A nanobody against the helical surface of YmcA

The surface this nanobody covers is built from helices, with nonpolar side chains lying among polar and charged ones. It belongs to the cell fate regulator YmcA from Vagococcus. The structures and the effects on binding described here are a prediction model's estimates, and none has been measured.

Target sequence: MEQTVEAALQDLLAELAENPIIIAYKAIEDQAKNHPKLLEIAEAIKHEQKQAVKFAHYGKPIAEREAIKKADVLMKEFEEHPLVVTYRQRLIEANDLLQYVTNLVEKEVNIQLALKFENALNLQDKEN

Starting nanobody: EVQLVESGGGLVQAGGSLRLSCVASGITSSSDFMAWYRQPPGNERDWVATIEGGSTYYADSVKGRFTVSRDNAKNTLYLQMNSLEPEDTATYYCWDLGYVIWGQGTLVTVSS

In silico complex, binder last:
Amino acid sequence: MEQTVEAALQDLLAELAENPIIIAYKAIEDQAKNHPKLLEIAEAIKHEQKQAVKFAHYGKPIAEREAIKKADVLMKEFEEHPLVVTYRQRLIEANDLLQYVTNLVEKEVNIQLALKFENALNLQDKEN
Amino acid sequence: EVQLVESGGGLVQAGGSLRLSCVASGITSSSDFMAWYRQPPGNERDWVATIEGGSTYYADSVKGRFTVSRDNAKNTLYLQMNSLEPEDTATYYCWDLGYVIWGQGTLVTVSS
């Protein structure tokens, strides 16, 4: 039983890997996560927030505020980048597909468990 | 669905405490870089705190009063807010860099 369930799961995972929605998501994920400009912006956001902490430590509140604002501008540029916009859309589509499939699998497993339980009770009754 | 859901906001007296939660749903794990922001009424959204890996960073206005932490088993980011002041009144948002998503916010009102 458990071995058969695992085999069916592996078949499902293989079919999901071939699904155009999953393929499109993985393609844009690789492209976005390795994109030099996006990596530069992400590191710049982190840098500016660390600079804000440093300026506050040295009693520089105007510089702290400016660093925070620079990080905010960089976050907006990051979120509005065409690759990030596409990545977000593909992520939502892939997650919706995975959620749908997960719900379908849970429903089928619950149905099969109920049937196995009923069959076990029936076999016990008949052997009496 | 992929989303961040903040909770734990409410009305609290000055000097009080609240703990905000940000639960990631539809994501198998939260990213390495997450942050809390807040938007006071009639003002711009402002950075509060960041957690990056095991390191935490705070805006000066909240340092020593607020603590950000993470429970990876629950896929939840926390903001413990102590010694609350009326100027902490804001809608608090959580943000995830890796998935580039914001939560919908939870309102914190601090009365004198």
């Amino acid at each position: 039983m458990e071995q058969t369930v695992e085999a069916a799961l592996q078949d499902l995972l293989a079919e999901l890997a071939e699904n155009p929605i999953i393929i499109a998501y993985k393609a844009i994920e690789d492209q976005a996560k390795n994109h030099p400009k996006l990596l530069e912006i992400a590191e710049a956001i982190k840098h500016e927030q660390k600079q804000a902490v440093k300026f506050a430590h040295y009693g520089k509140p105007i510089a702290e505020r400016e660093a925070i604002k620079k990080a905010d501008v960089l976050m907006k540029e990051f979120e509005e980048h065409p690759l990030v916009v596409t990545y977000r859309q593909r992520l939502i589509e892939a997650n919706d597909l995975l959620q749908y499939v997960t719900n379908l699998v849970e429903k089928e497993v619950n149905i099969q468990l109920a049937l196995k339980f009923e069959n076990a009770l029936n076999l016990q009754d008949k052997e009496n | 669905e992929v989303q961040l859901v903040e909770s734990g906001g409410g009305l609290v007296q000055a000097g009080g405490s609240l703990r905000l939660s940000c639960v990631a749903s539809g994501i198998t794990s939260s990213s390495d870089f997450m942050a809390w922001y807040r938007q006071p009424p009639g003002n711009e959204r402002d950075w509060v705190a960041t957690i990056e890996g095991g390191s935490t960073y705070y805006a000066d206005s909240v340092k020593g009063r607020f603590t950000v932490s993470r429970d990876n088993a629950k896929n939840t980011l926390y903001l413990q807010m102590n010694s609350l002041e009326p100027e902490d009144t804001a809608t608090y948002y959580c943000w995830d860099l890796g998935y580039v998503i914001w939560g919908q916010g939870t309102l914190v009102t601090v009365s004198s």

Residues are numbered sequentially along each chain, without an antibody numbering scheme. Each variant is made from the best design so far, called the reference, and compared with it. Mutations are always in the nanobody, and they carry forward only when their variant becomes the reference.

What happens with leucine in place of Phe33, threonine in place of Ser55 and asparagine in place of Val100? The variant ranks far worse, and the starting design remains the reference. In that design, Phe33 in CDR1 rests against the target's Lys46, Val100 in CDR3 meets the target's Phe78, and Ser55 in CDR2 has no lasting contact. The variant cannot be placed reliably. A smaller side chain at 33 and a polar one at 100 could each weaken nonpolar contact, but their effects cannot be separated.

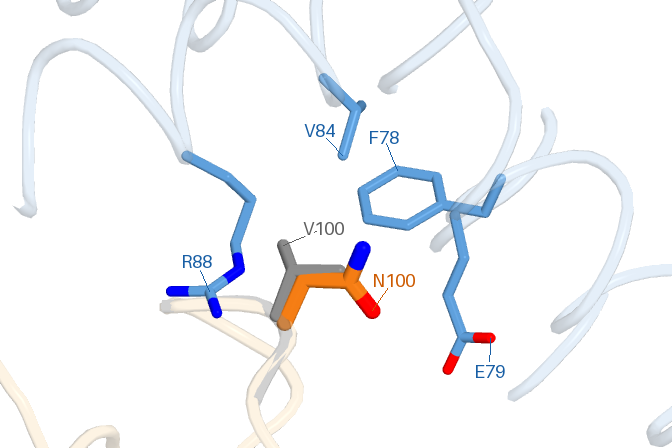
Asparagine in place of Val100, overlaid on the earlier pose near the target's Phe78, Glu79, Val84 and Arg88, with the old side chain gray, the new one orange and target residues blue. These views use one predicted model apiece and draw its polar contacts as dashes; the text counts only contacts that most of the models share.

How does the design respond to isoleucine in place of Thr28 and tryptophan in place of Phe33? Predicted affinity increases, and this variant becomes the reference. Thr28 had no steady partner, whereas Ile28 settles against the target's Tyr25, Leu91 and Asn95. Trp33 keeps the contact with Lys46 and extends to the target's Ala42 and Ile45. The nanobody shifts, and its Ile27 now touches the target's Leu98 and forms a backbone hydrogen bond to Asn95. Both CDR1 mutations plausibly help by covering more nonpolar surface.

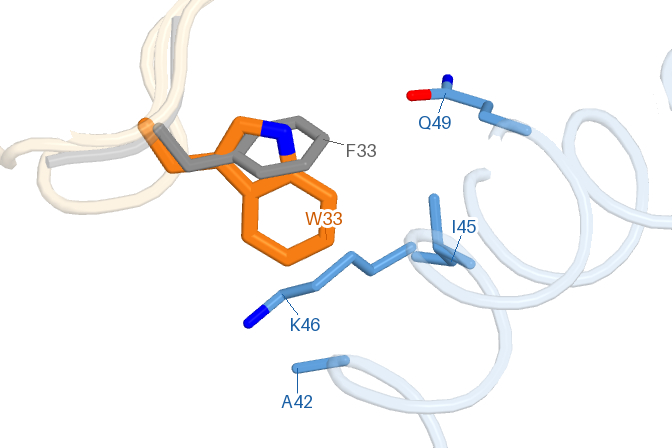
Tryptophan in place of Phe33, with the target's Ala42, Ile45, Lys46 and Gln49.

What follows from arginine in place of Ser31 and tyrosine in place of Glu52? The pair is predicted to impair binding severely. Ser31 in CDR1 has no regular contact in the reference, but Glu52 in CDR2 forms a salt bridge with the target's Lys46. No dependable pose emerges for the variant. Removing an acid and adding a base near this lysine may be unfavorable, although added bulk could also matter.

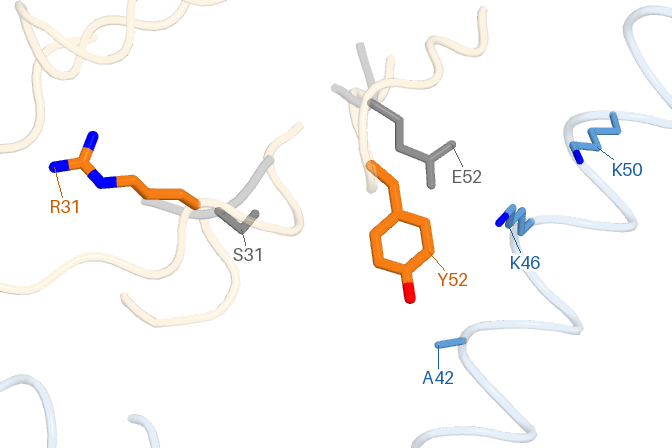
Tyrosine in place of Glu52 and arginine in place of Ser31, with the target's Ala42, Lys46 and Lys50.

What does tryptophan in place of Tyr99 do? It ranks better and joins the reference. Both versions of this CDR3 residue lie against the target's Leu91, and the larger ring may cover the leucine more fully. The nanobody's N-terminus also gains contacts: Val2 reaches Leu91, and the backbone of Glu1 hydrogen-bonds to the target's Asn95.

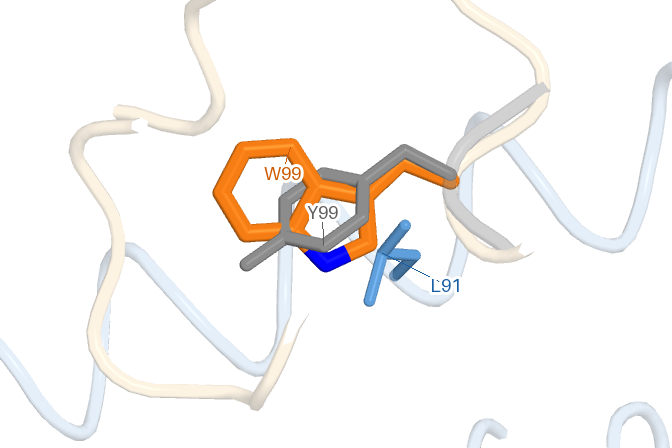
Tryptophan in place of Tyr99, with the target's Leu91.

How do asparagine in place of Gly26 and valine in place of Ala59 fare? Predicted affinity decreases, so neither is kept. Both turn glancing contacts into closer ones, Asn26 in CDR1 with the target's Asn95 and Val59 in CDR2 with its Ile68. However, the backbone hydrogen bond from the nanobody's Ile28 to Asn95 disappears. Replacing a flexible glycine may disturb the loop at a cost that the new contacts do not repay.

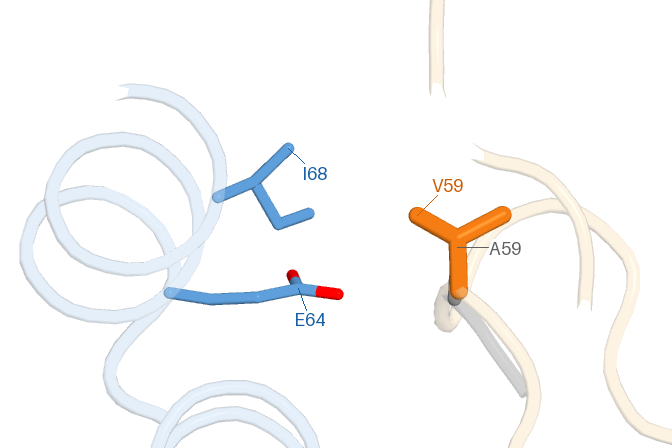
Valine in place of Ala59, with the target's Glu64 and Ile68.

What about threonine in place of Ile28, leucine in place of Trp33 and aspartate in place of Val100? This variant ranks far below the reference, and its position on the target is uncertain. The mutations remove the isoleucine beside the target's Tyr25 and Leu91 and the ring beside its Ala42, Ile45 and Lys46. They also put a negative charge where valine meets the target's Phe78, Val84, Tyr87 and acidic Glu79. Any of these could be costly.

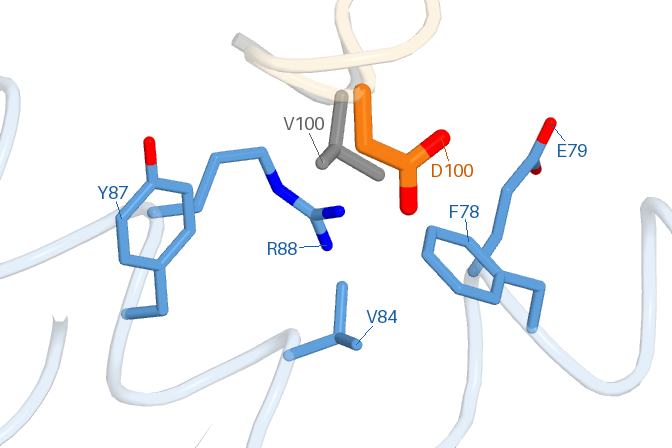
Aspartate in place of Val100, overlaid on the earlier pose near the target's Phe78, Glu79, Val84, Tyr87 and Arg88.

What results from isoleucine in place of Tyr57, glycine in place of Ala59 and phenylalanine in place of Leu97? Together they are predicted to stabilize the complex, and all three enter the reference. In CDR2, Ile57 keeps the tyrosine's contacts with the target's Lys50 and Val53 and adds Gln49, while Gly59 gives up a faint touch on Glu64 and Ile68. In CDR3, Leu97 lay against the target's Phe78, whereas Phe97 meets Ile45 and Met75, suitably nonpolar partners for a ring. The nanobody's Trp33 loses its own contact with Ile45. This variant alone cannot show which mutation matters most.

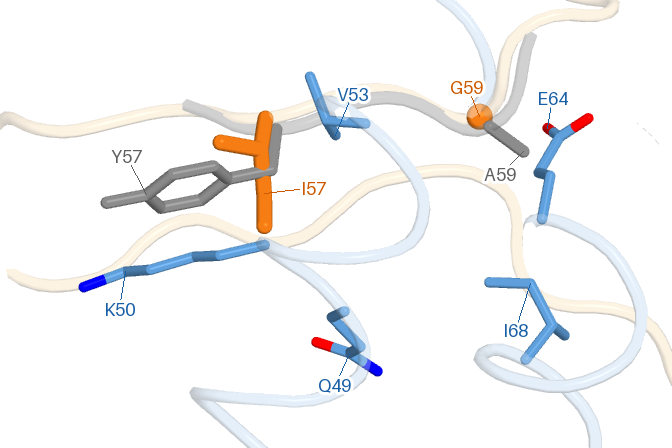
Isoleucine in place of Tyr57 and glycine in place of Ala59, with the target's Gln49, Lys50, Val53, Glu64 and Ile68.

How does the nanobody do with asparagine in place of Ile28, serine in place of Ile57 and methionine in place of Tyr58? Predicted affinity falls sharply. Asn28 holds none of the isoleucine's contacts, and the backbone of neighboring Ile27 loses its bond to the target's Asn95. Ser57 only grazes the target's Gln49, Lys50 and Val53, while position 58 stays marginal with either residue. Exchanging nonpolar side chains for polar ones at 28 and 57 is the likely problem.

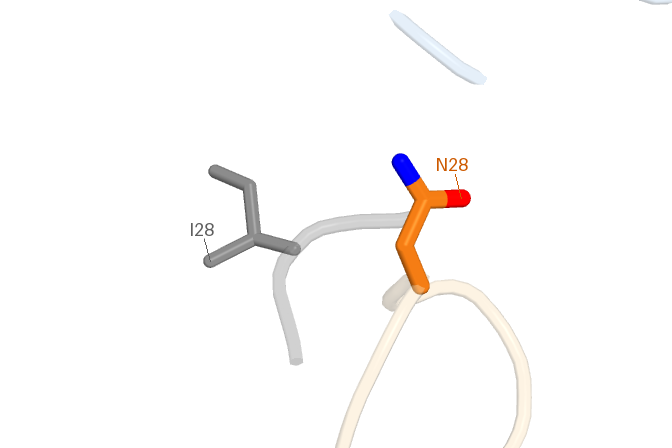
Asparagine in place of Ile28, with the earlier nanobody overlaid on the new pose and no target residue near enough to draw.

What is the effect of serine in place of Ile27? On its own, it is predicted to impair binding greatly. Serine keeps the backbone hydrogen bond to the target's Asn95, adds a further hydrogen bond to it and still touches Leu98, but loses Gln99. The extra bond apparently cannot replace the larger nonpolar surface that isoleucine presents to Leu98 and Gln99.

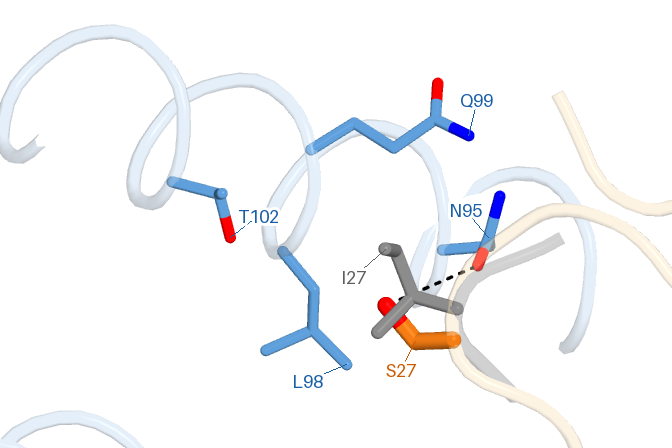
Serine in place of Ile27, with the target's Asn95, Leu98, Gln99 and Thr102.

And threonine in place of Ile27, with leucine in place of Ile57? The variant ranks much worse. Leu57 has the same partners as isoleucine. Thr27 behaves like the serine, bonding to the target's Asn95 and losing Gln99, and the adjacent Ile28 comes away from the target's Tyr25, Leu91 and Ala94. Position 27 is the likelier cause, and its isoleucine may help to seat its neighbor.

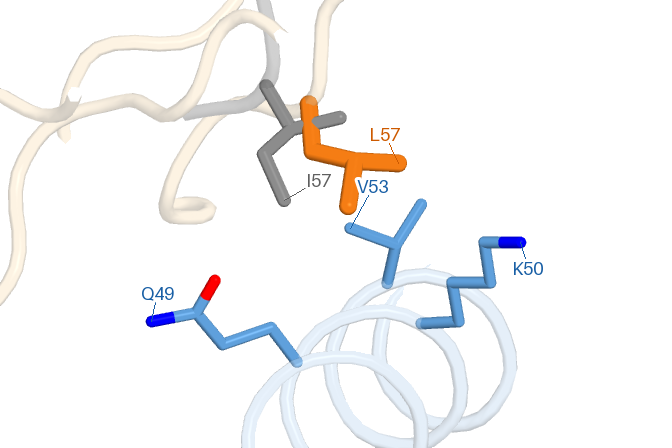
Leucine in place of Ile57, with the target's Gln49, Lys50 and Val53.

What comes of leucine in place of Trp33 and serine in place of Glu52? They are predicted to destabilize the complex substantially. The nanobody adopts a different pose, with Leu33 touching the target's Lys46 and Gln49 but no longer Ala42. Ser52 lies against the target's Val53, and the salt bridge to Lys46 is gone. The ring and the acid may together hold the nanobody in position around that lysine.

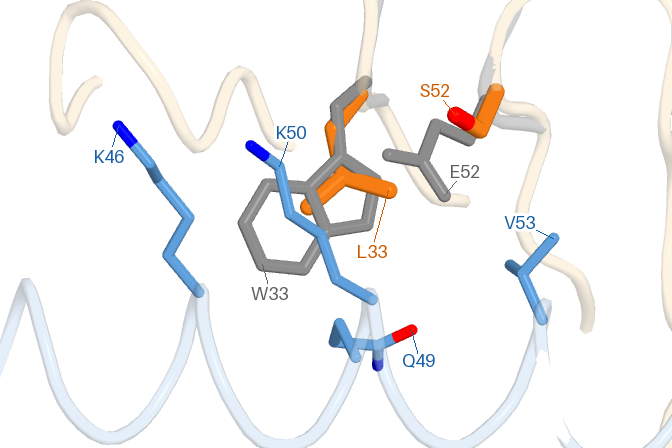
Leucine in place of Trp33 and serine in place of Glu52, with the earlier nanobody overlaid on the new pose near the target's Lys46, Gln49, Lys50 and Val53.

How do isoleucine in place of Thr50 and isoleucine in place of Val100 compare with the reference? They rank far worse. Thr50 in CDR2 hydrogen-bonds to the target's Gln49, which isoleucine can only touch. Ile100 keeps the backbone bond to the target's Arg88 and gains Tyr87, but leaves Glu79. The nanobody's Phe97 also parts from the target's Ile45. The lost hydrogen bond, extra bulk at 100 or both could be responsible.

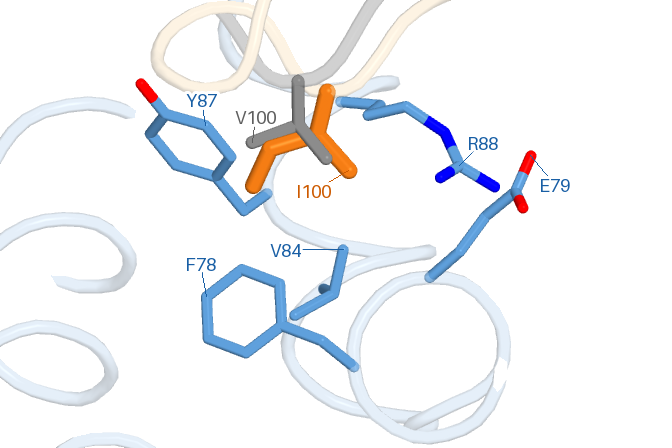
Isoleucine in place of Val100, with the target's Phe78, Glu79, Val84, Tyr87 and Arg88.

What happens with tyrosine in place of Ile57, restoring the starting residue? Predicted affinity is essentially unchanged, and the reference keeps isoleucine. Tyrosine retains the contact with the target's Lys50 while giving up Gln49 and Val53, so those contacts seem dispensable. The earlier gain that came with Ile57 therefore probably owes more to Phe97, Gly59 or both.

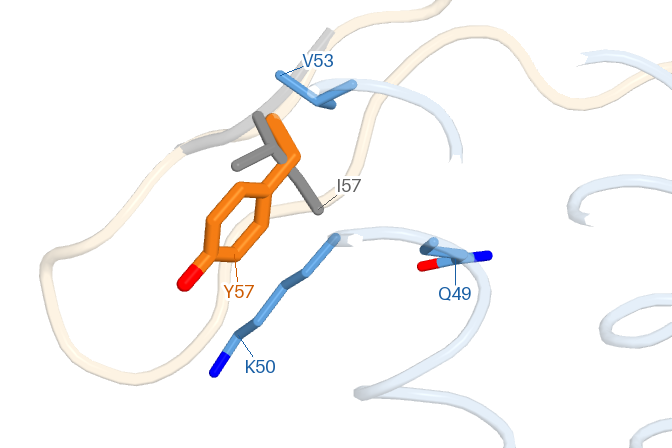
Tyrosine in place of Ile57, with the target's Gln49, Lys50 and Val53.

What about tyrosine in place of Glu52, glutamine in place of Trp95 and valine in place of Trp99? The ranking is far worse, and the model finds no convincing placement. The salt bridge to the target's Lys46 is removed along with two CDR3 rings, Trp95 from against the target's Met75 and Glu79, and Trp99 from against its Leu91. The loss cannot be assigned to any one mutation.

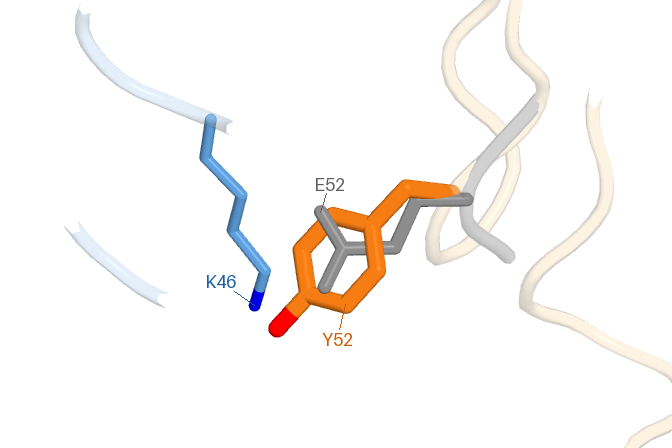
Tyrosine in place of Glu52, overlaid on the earlier pose near the target's Lys46.

How does threonine in place of Ile28 fare alone? Predicted affinity decreases steeply. Ile28 sits among the target's Tyr25, Leu91, Ala94, Asn95 and Leu98, whereas threonine makes no lasting contact. The pose shifts, and the nanobody's Val2 and Ile27 lose contacts with Asn95. New salt bridges, from its Arg45 to the target's Glu79 and its Glu52 to Lys50, do not compensate. This suggests that Ile28 anchors CDR1 and supplied at least part of the gain when it arrived with Trp33.

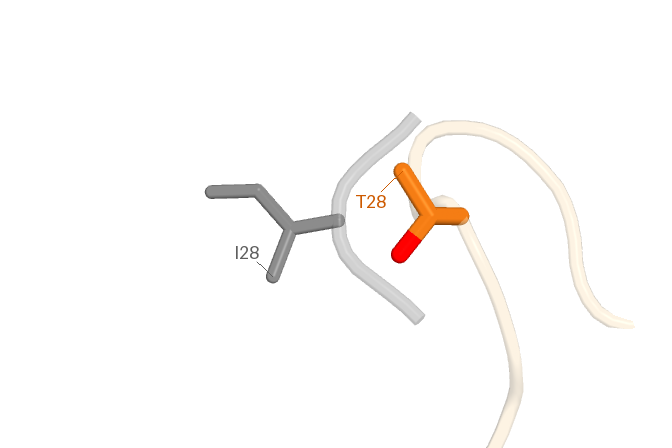
Threonine in place of Ile28, with the earlier nanobody overlaid on the new pose and no target residue within drawing distance.

What do glutamine in place of Glu52 and leucine in place of Val100 do? They are predicted to impair binding heavily. Glutamine resembles glutamate but has no charge, and it forms no salt bridge, only brushing the target's Lys46. Leu100, like isoleucine, gains the target's Tyr87 and loses Glu79. The nanobody's framework Tyr37 also loses the target's Gln49 and Met75. Both the missing charge and the larger side chain are plausible causes.

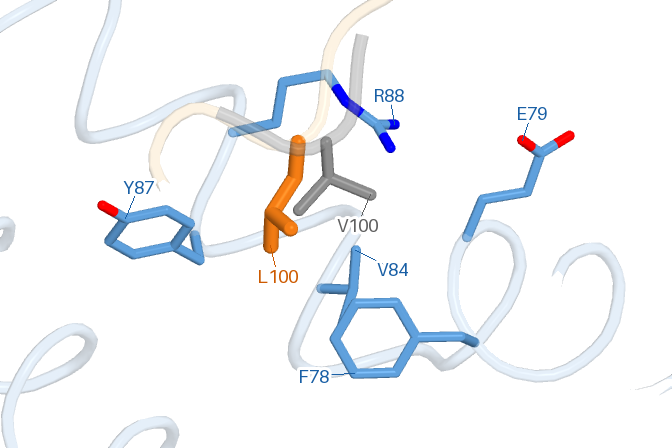
Leucine in place of Val100, with the target's Phe78, Glu79, Val84, Tyr87 and Arg88.

The best design overall is the reference carrying Ile28, Trp33, Ile57, Gly59, Phe97 and Trp99. It ranks far better than the start, and its interface is predicted with confidence.

Final nanobody: EVQLVESGGGLVQAGGSLRLSCVASGIISSSDWMAWYRQPPGNERDWVATIEGGSTIYGDSVKGRFTVSRDNAKNTLYLQMNSLEPEDTATYYCWDFGWVIWGQGTLVTVSS

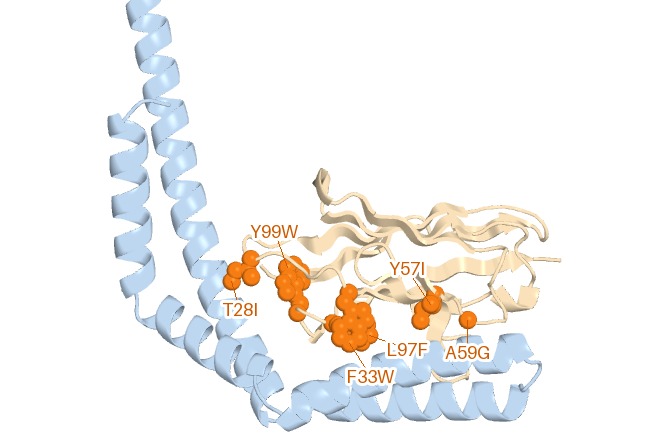
The whole final complex, with the target pale blue, the nanobody pale orange and the side chains that differ from the start as orange spheres.

The predictions favor, most clearly, nonpolar cover for the target's patch around Tyr25, Leu91 and Leu98. The nanobody supplies it with Ile27 and Ile28, whose backbones bond to the target's Asn95, and with Trp99 against Leu91. Small polar residues at 27 or 28 are best avoided, even when they add a hydrogen bond.

Other preferences are less certain because they come from combined mutations. Around the target's Lys46, the predictions favor a large ring at nanobody position 33 and an acid at 52. They also favor Thr50 bonding to the target's Gln49, aromatic residues at 95 and 97 against its Met75, and a compact valine at 100 beside its Phe78 and Val84. Every variant that replaces Glu52 or Val100 ranks far worse, whereas position 57 accepts isoleucine and tyrosine about equally.